# Substitutions at the Interface of an Antibody Fv and a Luteibacter DUF2188 Domain Protein

## The target and its binding site

The target was a DUF2188 domain-containing protein from Luteibacter, and the chain shown may be one domain of it. The binder was an antibody Fv, made of a heavy-chain and a light-chain variable domain. Residues are numbered sequentially along each chain shown, not by an antibody scheme.

Target sequence: MQRTTLYLPFTTSPRGVWNVRRNADIIGQFPTRDEAMRHALSMIESITVHGGQPVDLKVEDEDGTWHLAELPEVTRRRI

Starting design: VH: QVQLQQSGPDVVRPGVSVKISCKGSGYTFTDYNMHWVKQSHAKSLEWIGVILVRSDKTKYNQKFKGKAAITVDKSSSTAYLELARLTSEDSAIYYCASEPRGYDMDYWGQGTSVTVSS VL: DIVLTQSPATLSVTPGDSVSLSCRASQTVDIDLHWYQQKSHESPRLLIKYINESVSGIPSRFSGSGSGTDFTLSINSVETEDFGMYFCQQKDKKNYTFGAGTKLELK

Folding the sequences together gives this model.
């Protein structure tokens, strides 16, 4: 089964936009990290429910480290 | 128009310090970080560090700690790179670079040549 | 530190050729892989960001691909204005690092 990874890069500039990327491709741009995070979690639920594909979410810290996000327990159970 | 204008070339003796300036215009200077990059005559590029212009916080490549000091003057929209105790290994072109279009180092200054000669 | 190895060091071509430039990372860089061009006597300019995202004002003949540790910059139908140096670049928690570059030159 092909895995999809969503990425949320960290935006260091005060007025920069927060991107959600499906693999490398931008699928959403948001003024805040919280909005970008909510969109990413909604996409994971949609892809999992409708497509049955495993989805990872990686979120970048302000120090440049990528972390595999802990998915909400409700989202994991619905897979 | 985004523009990063750097100070002119320096020819100096070993052991002195130099201070390079980079003036930003055509964008809100304090909204974006400023990076400094060294290019030696072997054409390799080395990241020196970044200043978060809004907060004056800096982050350095470990290799350049003790060699480089990055500062800003917000009132003049100017970033500075100071290089201490120069040796021939410091002879290079030094660039400032900024990120106003959403990626680090997407606009570059014209470069400042520093030549350390005995 | 992550090491980026670019190959070949020099690529000699005739205008109209299509070419691929390689960048290999010593460990996974996720999507933080970017490409710069530097023509003779000029500053670097950003060509491709995040593996494959086009940058405004860059000709469409430039494209990026890859994942994990293996990345490619492709130039379809090289033009005389394309000769120069090409660098890949990554960011990690400690550093921004560049490859040593590939020189694209007239055959």
């Amino acid at each position: 089964m092909q895995r999809t990874t969503l990425y949320l890069p960290f935006t260091t500039s005060p007025r920069g936009v927060w991107n959600v990327r499906r693999n490398a491709d931008i699928i959403g741009q948001f003024p805040t990290r919280d909005e970008a995070m909510r969109h990413a979690l909604s996409m994971i639920e949609s892809i999992t429910v409708h497509g049955g594909q495993p989805v990872d979410l990686k979120v970048e810290d302000e120090d440049g480290t990528w972390h595999l996000a802990e998915l909400p327990e409700v989202t994991r159970r619905r897979i | 128009q985004v523009q990063l204008q750097q100070s002119g070339p320096d020819v100096v003796r070993p052991g002195v310090s130099v201070k390079i300036s980079c003036k930003g215009s055509g964008y809100t200077f304090t909204d974006y970080n400023m990076h400094w990059v060294k290019q030696s005559h072997a054409k390799s590029l080395e990241w020196i560090g970044v200043i978060l212009v809004r907060s004056d916080k800096t982050k350095y490549n470990q290799k350049f700690k003790g060699k480089a000091a990055i500062t800003v003057d917000k009132s003049s929209s100017t970033a500075y790179l100071e290089l201490a105790r120069l040796t021939s290994e410091d002879s290079a072109i030094y660039y400032c670079a900024s990120e106003p279009r959403g990626y680090d180092m997407d606009y570059w200054g014209q470069g400042t040549s520093v030549t350390v000669s005995s | 530190d992550i090491v980026l190895t670019q190959s070949p060091a020099t690529l000699s071509v005739t205008p109209g050729d299509s070419v691929s430039l390689s960048c290999r990372a010593s460990q996974t860089v996720d999507i933080d892989l970017h490409w710069y061009q530097q023509k003779s006597h000029e500053s670097p300019r950003l060509l491709i960001k995040y593996i494959n995202e086009s940058v405004s004002g860059i000709p469409s003949r430039f494209s990026g691909s890859g994942s994990g540790t293996d990345f490619t910059l492709s130039i379809n139908s090289v033009e005389t204005e394309d000769f120069g140096m090409y660098f890949c670049q990554q960011k990690d928690k400690k550093n921004y690092t560049f490859g040593a570059g590939t020189k694209l030159e007239l055959k």

Structures and outcomes alike were computed, not measured: a model assessed predicted interfaces, and each change in binding is its estimate.

The site combined strands and loops of the target. Tyr7, Arg21, Lys58, Glu60 and Trp66 lay on strands, while Pro9, Ser13 and Ala24 lay in loops. It therefore offered aromatic and small nonpolar surface beside charges of both signs.

In the starting design, the light chain made most of the predicted contacts. Its Ile31 packed against target Tyr7, Arg21, Ala24 and Trp66, and its Tyr50 covered target Pro9 and Arg21. Light-chain Asp30, Glu53 and Lys91 formed salt bridges with target Lys58, Arg21 and Glu60, respectively. From the heavy chain, Tyr32 packed against target Ser13.

## Light-chain CDR-L1 and CDR-L2, with heavy-chain Arg54

Trial 1 combined four substitutions: heavy-chain asparagine in place of Asp31, and light-chain leucine in place of Ile31, glutamine in place of Asn52 and serine in place of Glu53. Together they were predicted to be strongly damaging, and the working design stayed as it was. Previously, Ile31 packed on four target residues, Asn52 hydrogen-bonded to target Asp25, and Glu53 paired with target Arg21. The model placed the variant without confidence, so its new contacts cannot be read. Serine has no charge to offer Arg21, which may have contributed, but the four effects cannot be separated.

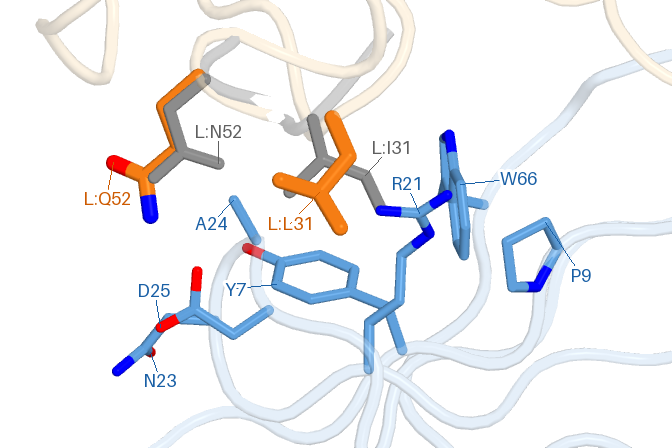
Light-chain leucine in place of Ile31 and glutamine in place of Asn52, laid onto the earlier design's pose, near target Tyr7, Arg21, Ala24, Asp25 and Trp66; the old side chains are gray, the new ones orange and the target's residues blue. Each close-up shows one of several predicted models, with close polar atoms joined by dashes; a bond that most other predictions lack is treated as absent in the text.

Trial 2 made one substitution in CDR-H2, heavy-chain leucine in place of Arg54. This was predicted to be damaging, and Arg54 was retained. The arginine had only a slight contact with target Pro14, and the leucine had no steady contact at all. Elsewhere, heavy-chain Lys59 gained packing on target Asp63, while light-chain Ile31 lost its packing on target Trp66. Leucine lacks arginine's charge and length, a plausible but unproven reason for the decline.

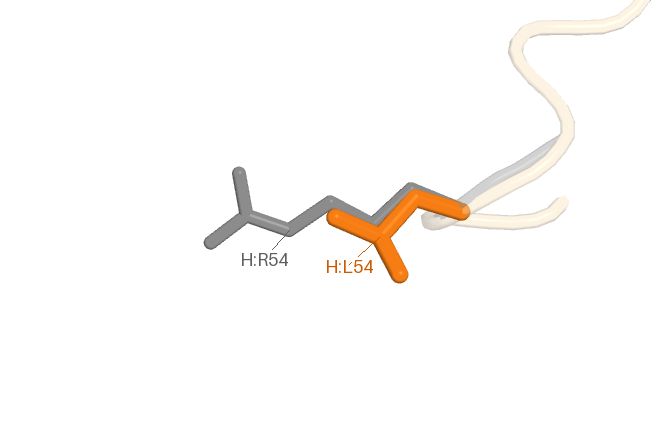
Heavy-chain leucine in place of Arg54, with the old binder laid onto the new pose; no target residue is close enough to be drawn.

Trial 3 brought heavy-chain tryptophan in place of Arg54 together with light-chain tryptophan in place of Ile31, leucine in place of Ile51 and histidine in place of Lys93. The model predicted a strongly damaging result, so none was carried forward. In the working design, Ile31 and Ile51 both packed on target Ala24, and Lys93 lightly touched target Thr65. No reliable placement emerged for the variant. Tryptophan is much bulkier than isoleucine and may not have fitted at position 31, although no single substitution can be blamed.

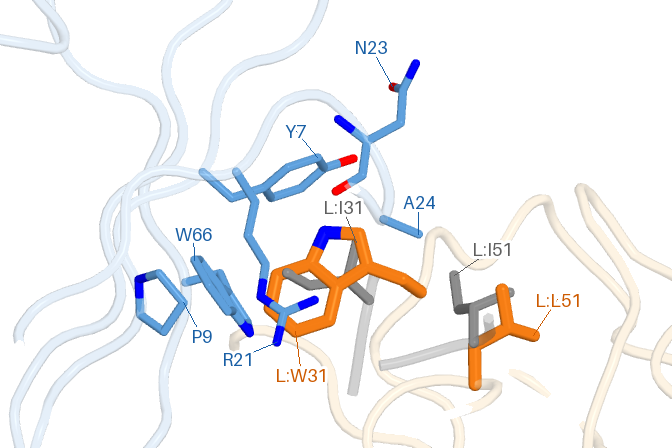
Light-chain tryptophan in place of Ile31 and leucine in place of Ile51, near target Tyr7, Arg21, Ala24 and Trp66.

## Light-chain Tyr50 and Asp30, with heavy-chain CDR-H1

Trial 4 paired heavy-chain glycine in place of Tyr32 with light-chain leucine in place of Tyr50. The pair was predicted to be strongly damaging and was set aside. Both tyrosines had been in contact with the target, the heavy-chain one with Ser13 and the light-chain one with Pro9 and Arg21. The variant's pose was too uncertain to show what replaced them. Both substitutions removed an aromatic ring, a likely loss of packing surface, but their shares remain unknown.

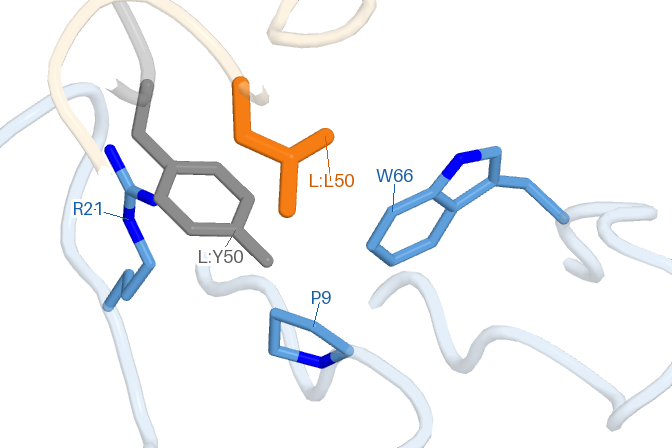
Light-chain leucine in place of Tyr50, near target Pro9, Arg21 and Trp66.

Trial 5 tested light-chain tryptophan in place of Asp30 on its own. It was predicted to be damaging, and Asp30 stayed. The aspartate had packed on target Tyr7 and Lys58 and formed a salt bridge with that lysine. Tryptophan kept the packing on both residues but, being uncharged, could not keep the salt bridge. Losing that charge pairing probably mattered more than any gain in aromatic surface.

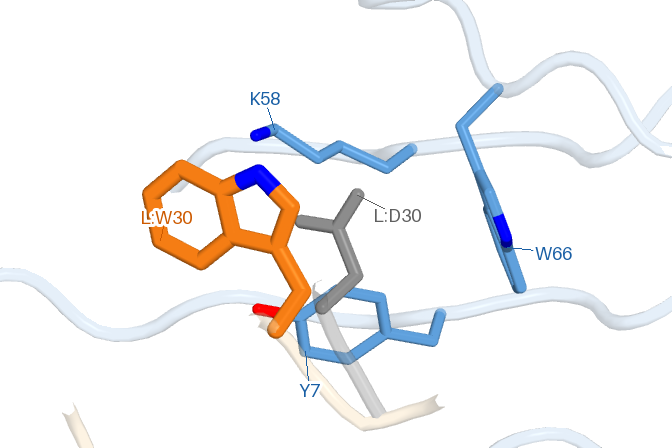
Light-chain tryptophan in place of Asp30, near target Tyr7, Lys58 and Trp66.

Trial 6 joined heavy-chain glycine in place of Asn33 to light-chain glutamate in place of Tyr50. This combination, too, was predicted to be strongly damaging, leaving the working design unchanged. Heavy-chain Asn33 had only brushed target Thr12, whereas light-chain Tyr50 had packed on target Pro9 and Arg21. The new interface was not predicted with confidence. A negative charge might have been expected to suit Arg21, but glutamate lacks tyrosine's ring, which may have been the greater need; the glycine could also have contributed.

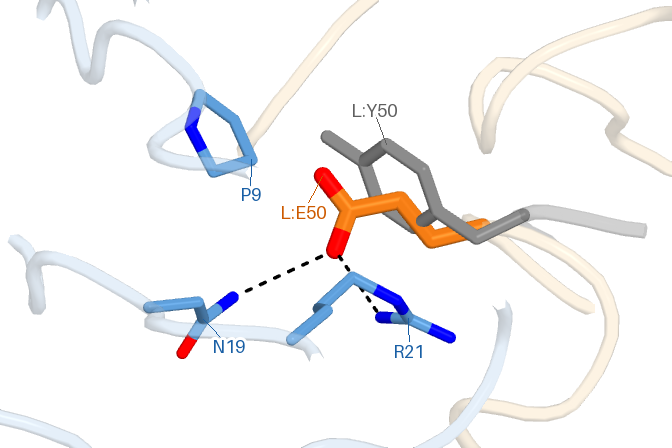
Light-chain glutamate in place of Tyr50, near target Pro9, Asn19 and Arg21.

## Heavy-chain CDR-H3 and the light-chain loops

Trial 7 placed heavy-chain aspartate in place of Gly102. This single substitution was predicted to be advantageous and entered the working design. Gly102 had made no steady contact, and the aspartate itself only grazed target Thr11. The clearer change was next door, where heavy-chain Arg101 gained a salt bridge with target Glu60. The benefit may therefore have been indirect, though the contacts do not show how the aspartate produced it.

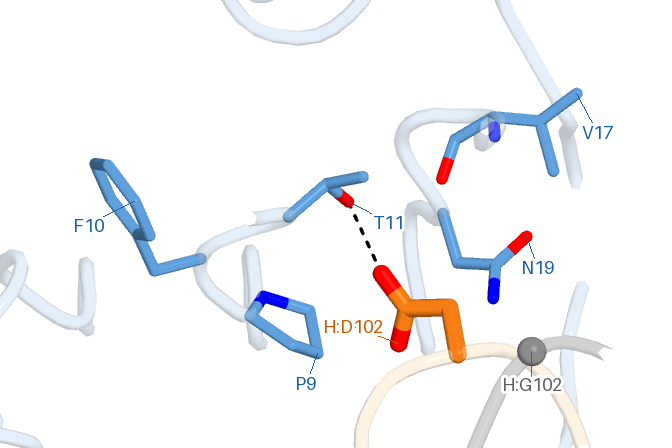
Heavy-chain aspartate in place of Gly102, near target Pro9, Phe10, Thr11, Val17 and Asn19.

Trial 8 made four substitutions: heavy-chain serine in place of Arg101, and light-chain glutamate in place of Asp30, lysine in place of Asn52 and asparagine in place of Lys93. As a group they were predicted to be advantageous, and all four were carried forward. The serine gave up Arg101's salt bridge with target Glu60 and only skimmed Thr12. Glu30 preserved the hydrogen bond to target Tyr7, the packing on Tyr7 and Lys58, and the salt bridge with Lys58. Lys52 gained a salt bridge with target Asp25, while Asn93 packed on target Thr65 and Trp66 and hydrogen-bonded to the Trp66 backbone. The new light-chain contacts may have outweighed the lost heavy-chain one, but the group does not reveal which mattered most.

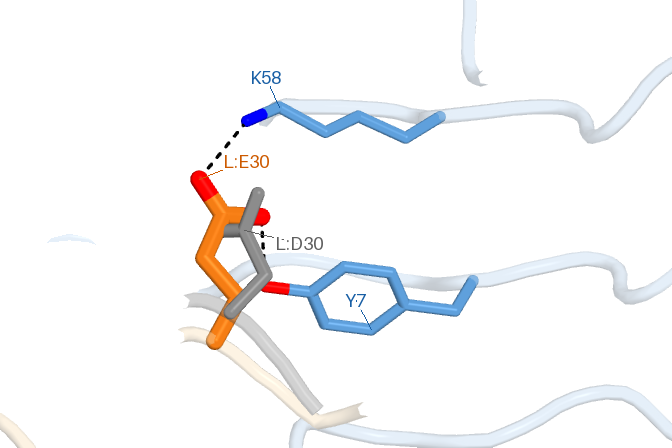
Light-chain glutamate in place of Asp30, near target Tyr7 and Lys58.

Trial 9 combined heavy-chain serine in place of Tyr32 with light-chain glutamate in place of Asp32. The pair was predicted to be advantageous, and both became part of the working design. Heavy-chain position 32 made only a slight contact with target Thr12 before and after. Light-chain Glu32 kept the hydrogen bond to target Trp66 and added packing on it, despite remaining close to the like-charged Glu60. Heavy-chain Lys57 also gained a salt bridge with target Glu62, and light-chain Lys91 gained packing on Gly64, while light-chain Ile31 lost its packing on Trp66. Glutamate's extra length may have helped it cover Trp66, but the two substitutions were not tested apart.

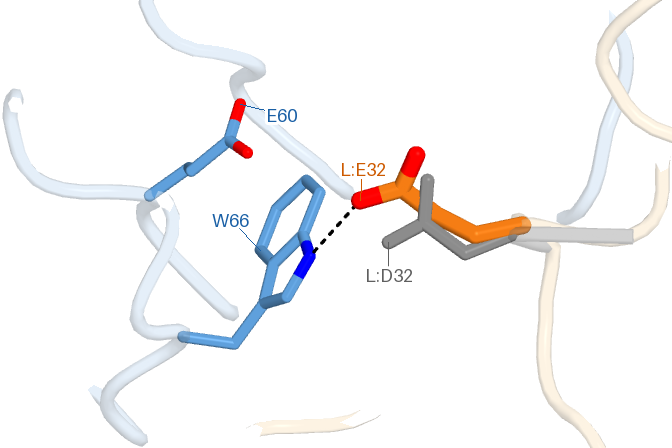
Light-chain glutamate in place of Asp32, near target Glu60 and Trp66.

## Charged light-chain positions and heavy-chain CDR-H1 and CDR-H2

Trial 10 introduced heavy-chain serine in place of Asp31 and asparagine in place of Leu52, with light-chain lysine in place of Glu30 and glutamate in place of Lys52. The set was predicted to be strongly damaging, and the working design was kept. Glu30 and Lys52 had formed salt bridges with target Lys58 and Asp25, while heavy-chain Asp31 and Leu52 had packed on Ser13 and Pro14, and on Glu62 and Asp63. The model gave no trustworthy arrangement for the variant. Both light-chain substitutions set like charges against each other, a probable but not isolated source of harm.

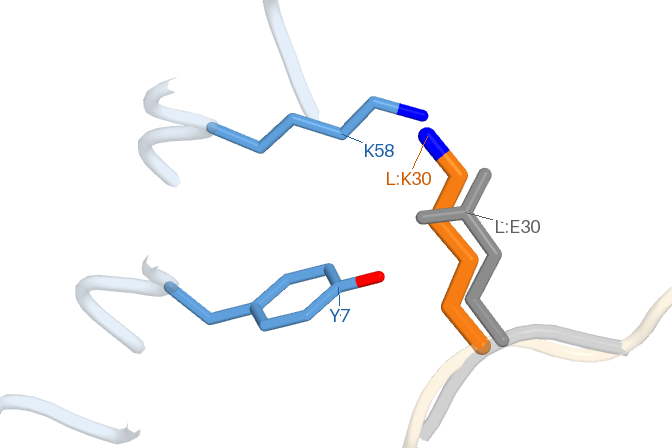
Light-chain lysine in place of Glu30, laid onto the earlier design's pose, near target Tyr7 and Lys58.

Trial 11 put heavy-chain tyrosine in place of Asn33 and light-chain alanine in place of Val55. The two were predicted to be damaging together and were not retained. Asn33 had only light contact with target Thr12 and Glu62. Tyr33 packed on Thr12 and hydrogen-bonded to the Glu62 backbone, and the backbone of heavy-chain Asp31 gained a hydrogen bond to Thr12. Against this, heavy-chain Leu52 lost its packing on target Asp63. Position 55 made no steady contact with either residue. The larger tyrosine may have disturbed its surroundings, but the contacts do not settle the matter.

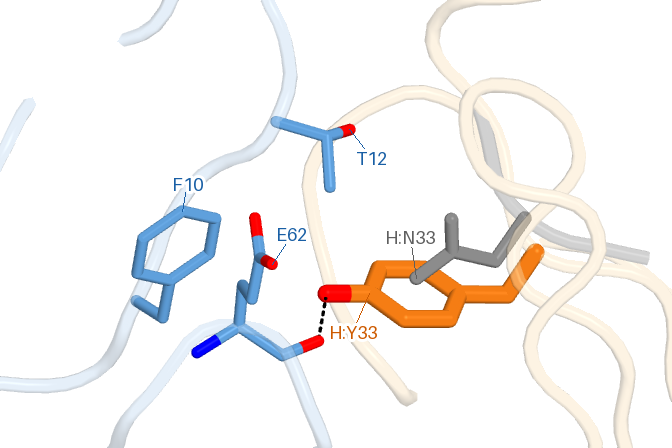
Heavy-chain tyrosine in place of Asn33, near target Phe10, Thr12 and Glu62.

Trial 12 combined the same heavy-chain tyrosine in place of Asn33 with heavy-chain isoleucine in place of Leu52. It was predicted to be damaging, so Asn33 and Leu52 remained. Tyr33 made the same new contacts with Thr12 and the Glu62 backbone, and Ile52 kept the packing on target Glu62 and Asp63. However, heavy-chain Lys57 lost its salt bridge with Glu62, and Lys59 lost its hydrogen bond to Thr65. Those polar losses may have outweighed the added tyrosine contacts.

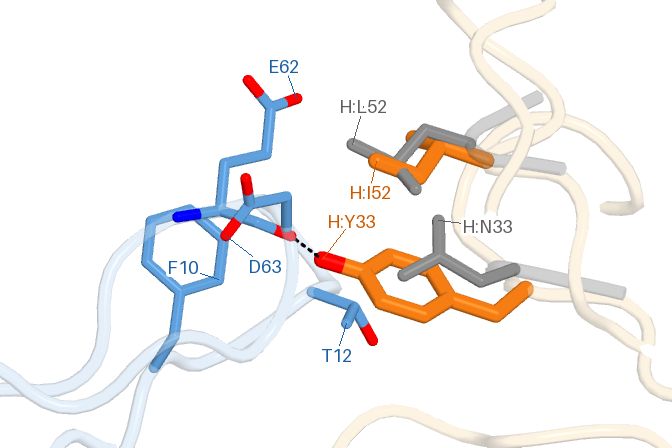
Heavy-chain tyrosine in place of Asn33 and isoleucine in place of Leu52, near target Phe10, Thr12, Glu62 and Asp63.

Trial 13 made one substitution, heavy-chain proline in place of Val53. It was predicted to be tolerated, with no clear change, and Val53 was kept. Neither residue made steady contact with the target. Around them, Asn33 gained a hydrogen bond to the Glu62 backbone, the backbone of Glu99 gained one to Thr12, and Lys57 exchanged its salt bridge with Glu62 for one with Asp63. The absence of direct contact at position 53 probably explains the small effect.

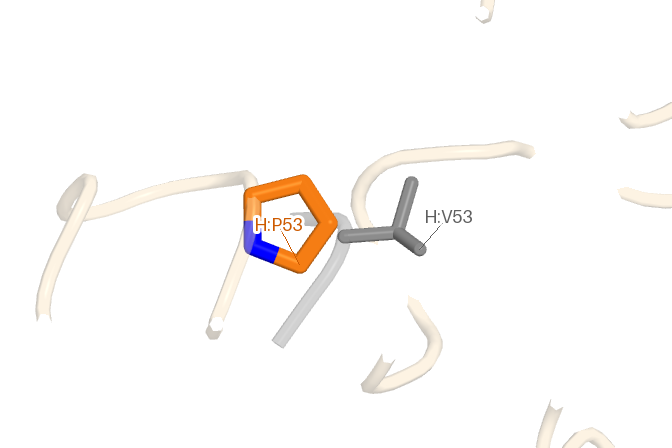
Heavy-chain proline in place of Val53; no target residue is close enough to be drawn.

Trial 14 joined heavy-chain tyrosine in place of Asn33 to heavy-chain glycine in place of Asp104. The pair was predicted to be damaging and was dropped. Tyr33 again packed on Thr12 and hydrogen-bonded to the Glu62 backbone, and the Asp31 backbone gained a hydrogen bond to Thr12. In exchange, Asp31 lost packing on Pro14 and Leu52 lost packing on Asp63. Position 104 had no steady contact before or after. Displaced neighbouring contacts may explain the result, although a contribution from the glycine cannot be excluded.

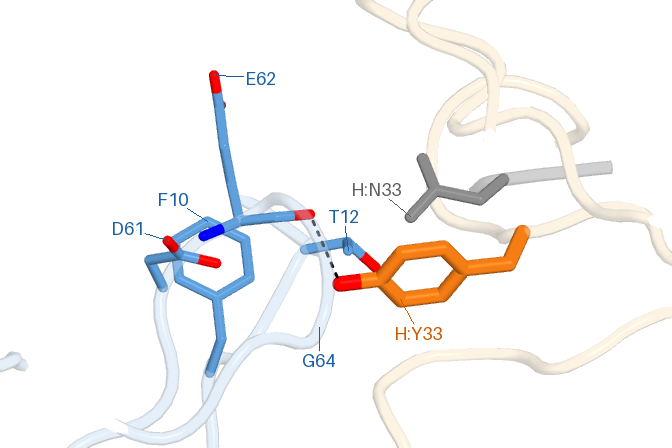
Heavy-chain tyrosine in place of Asn33, near target Phe10, Thr12, Asp61, Glu62 and Gly64.

Trial 15 placed heavy-chain histidine in place of Ser32. This was predicted to be tolerated, about level with the working design, and Ser32 was kept. The serine had only a faint contact with target Thr12; the histidine touched Thr12 and Ser13 just as lightly. Heavy-chain Asp102 also gained a salt bridge with target Arg21, without a clear overall benefit. The weak contact at position 32 may be why the exchange changed so little.

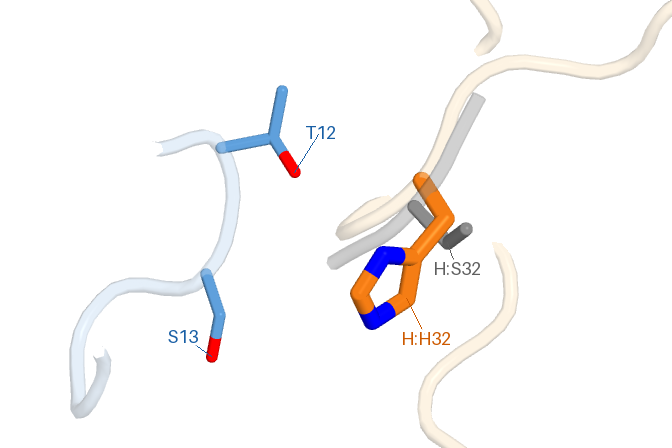
Heavy-chain histidine in place of Ser32, near target Thr12 and Ser13.

The best design overall was the one established in trial 9, predicted to be far better than the start.

Final design: VH: QVQLQQSGPDVVRPGVSVKISCKGSGYTFTDSNMHWVKQSHAKSLEWIGVILVRSDKTKYNQKFKGKAAITVDKSSSTAYLELARLTSEDSAIYYCASEPSDYDMDYWGQGTSVTVSS VL: DIVLTQSPATLSVTPGDSVSLSCRASQTVEIELHWYQQKSHESPRLLIKYIKESVSGIPSRFSGSGSGTDFTLSINSVETEDFGMYFCQQKDNKNYTFGAGTKLELK

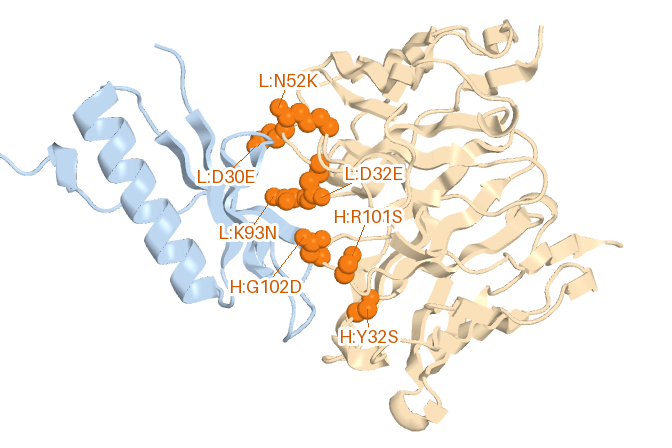
The whole final complex, with the target pale blue, the binder pale orange and the side chains that differ from the start shown as orange spheres.

## What this target wants from a binder

The predictions favored a light chain whose charges complement the target's. Position 30 needed an acid facing Lys58: tryptophan alone was damaging, and lysine appeared in a failed group. Lysine at position 52 suited Asp25, and Glu53 suited Arg21, though both lessons come from combined substitutions. Glutamate at position 32 was compatible with nearby Glu60 while it also engaged Trp66.

Light-chain Tyr50, Ile31 and Ile51 were best left alone. Every replacement tried there belonged to a strongly damaging group, so the advice is cautious. Asparagine at position 93 was favored within a successful group, where it met Thr65 and Trp66.

On the heavy chain, the predictions favored Arg54, aspartate at position 102, and Asn33 over tyrosine, which accompanied a decline in all three of its trials despite adding contacts. Asp31 and Leu52 contributed packing, but their replacements were never tested alone. Position 32 accepted serine or histidine, and position 53 accepted proline. The main things to avoid were like charges at light-chain positions 30 and 52, loss of the ring at light-chain position 50, and the assumption that more contacts at one residue mean stronger predicted binding overall.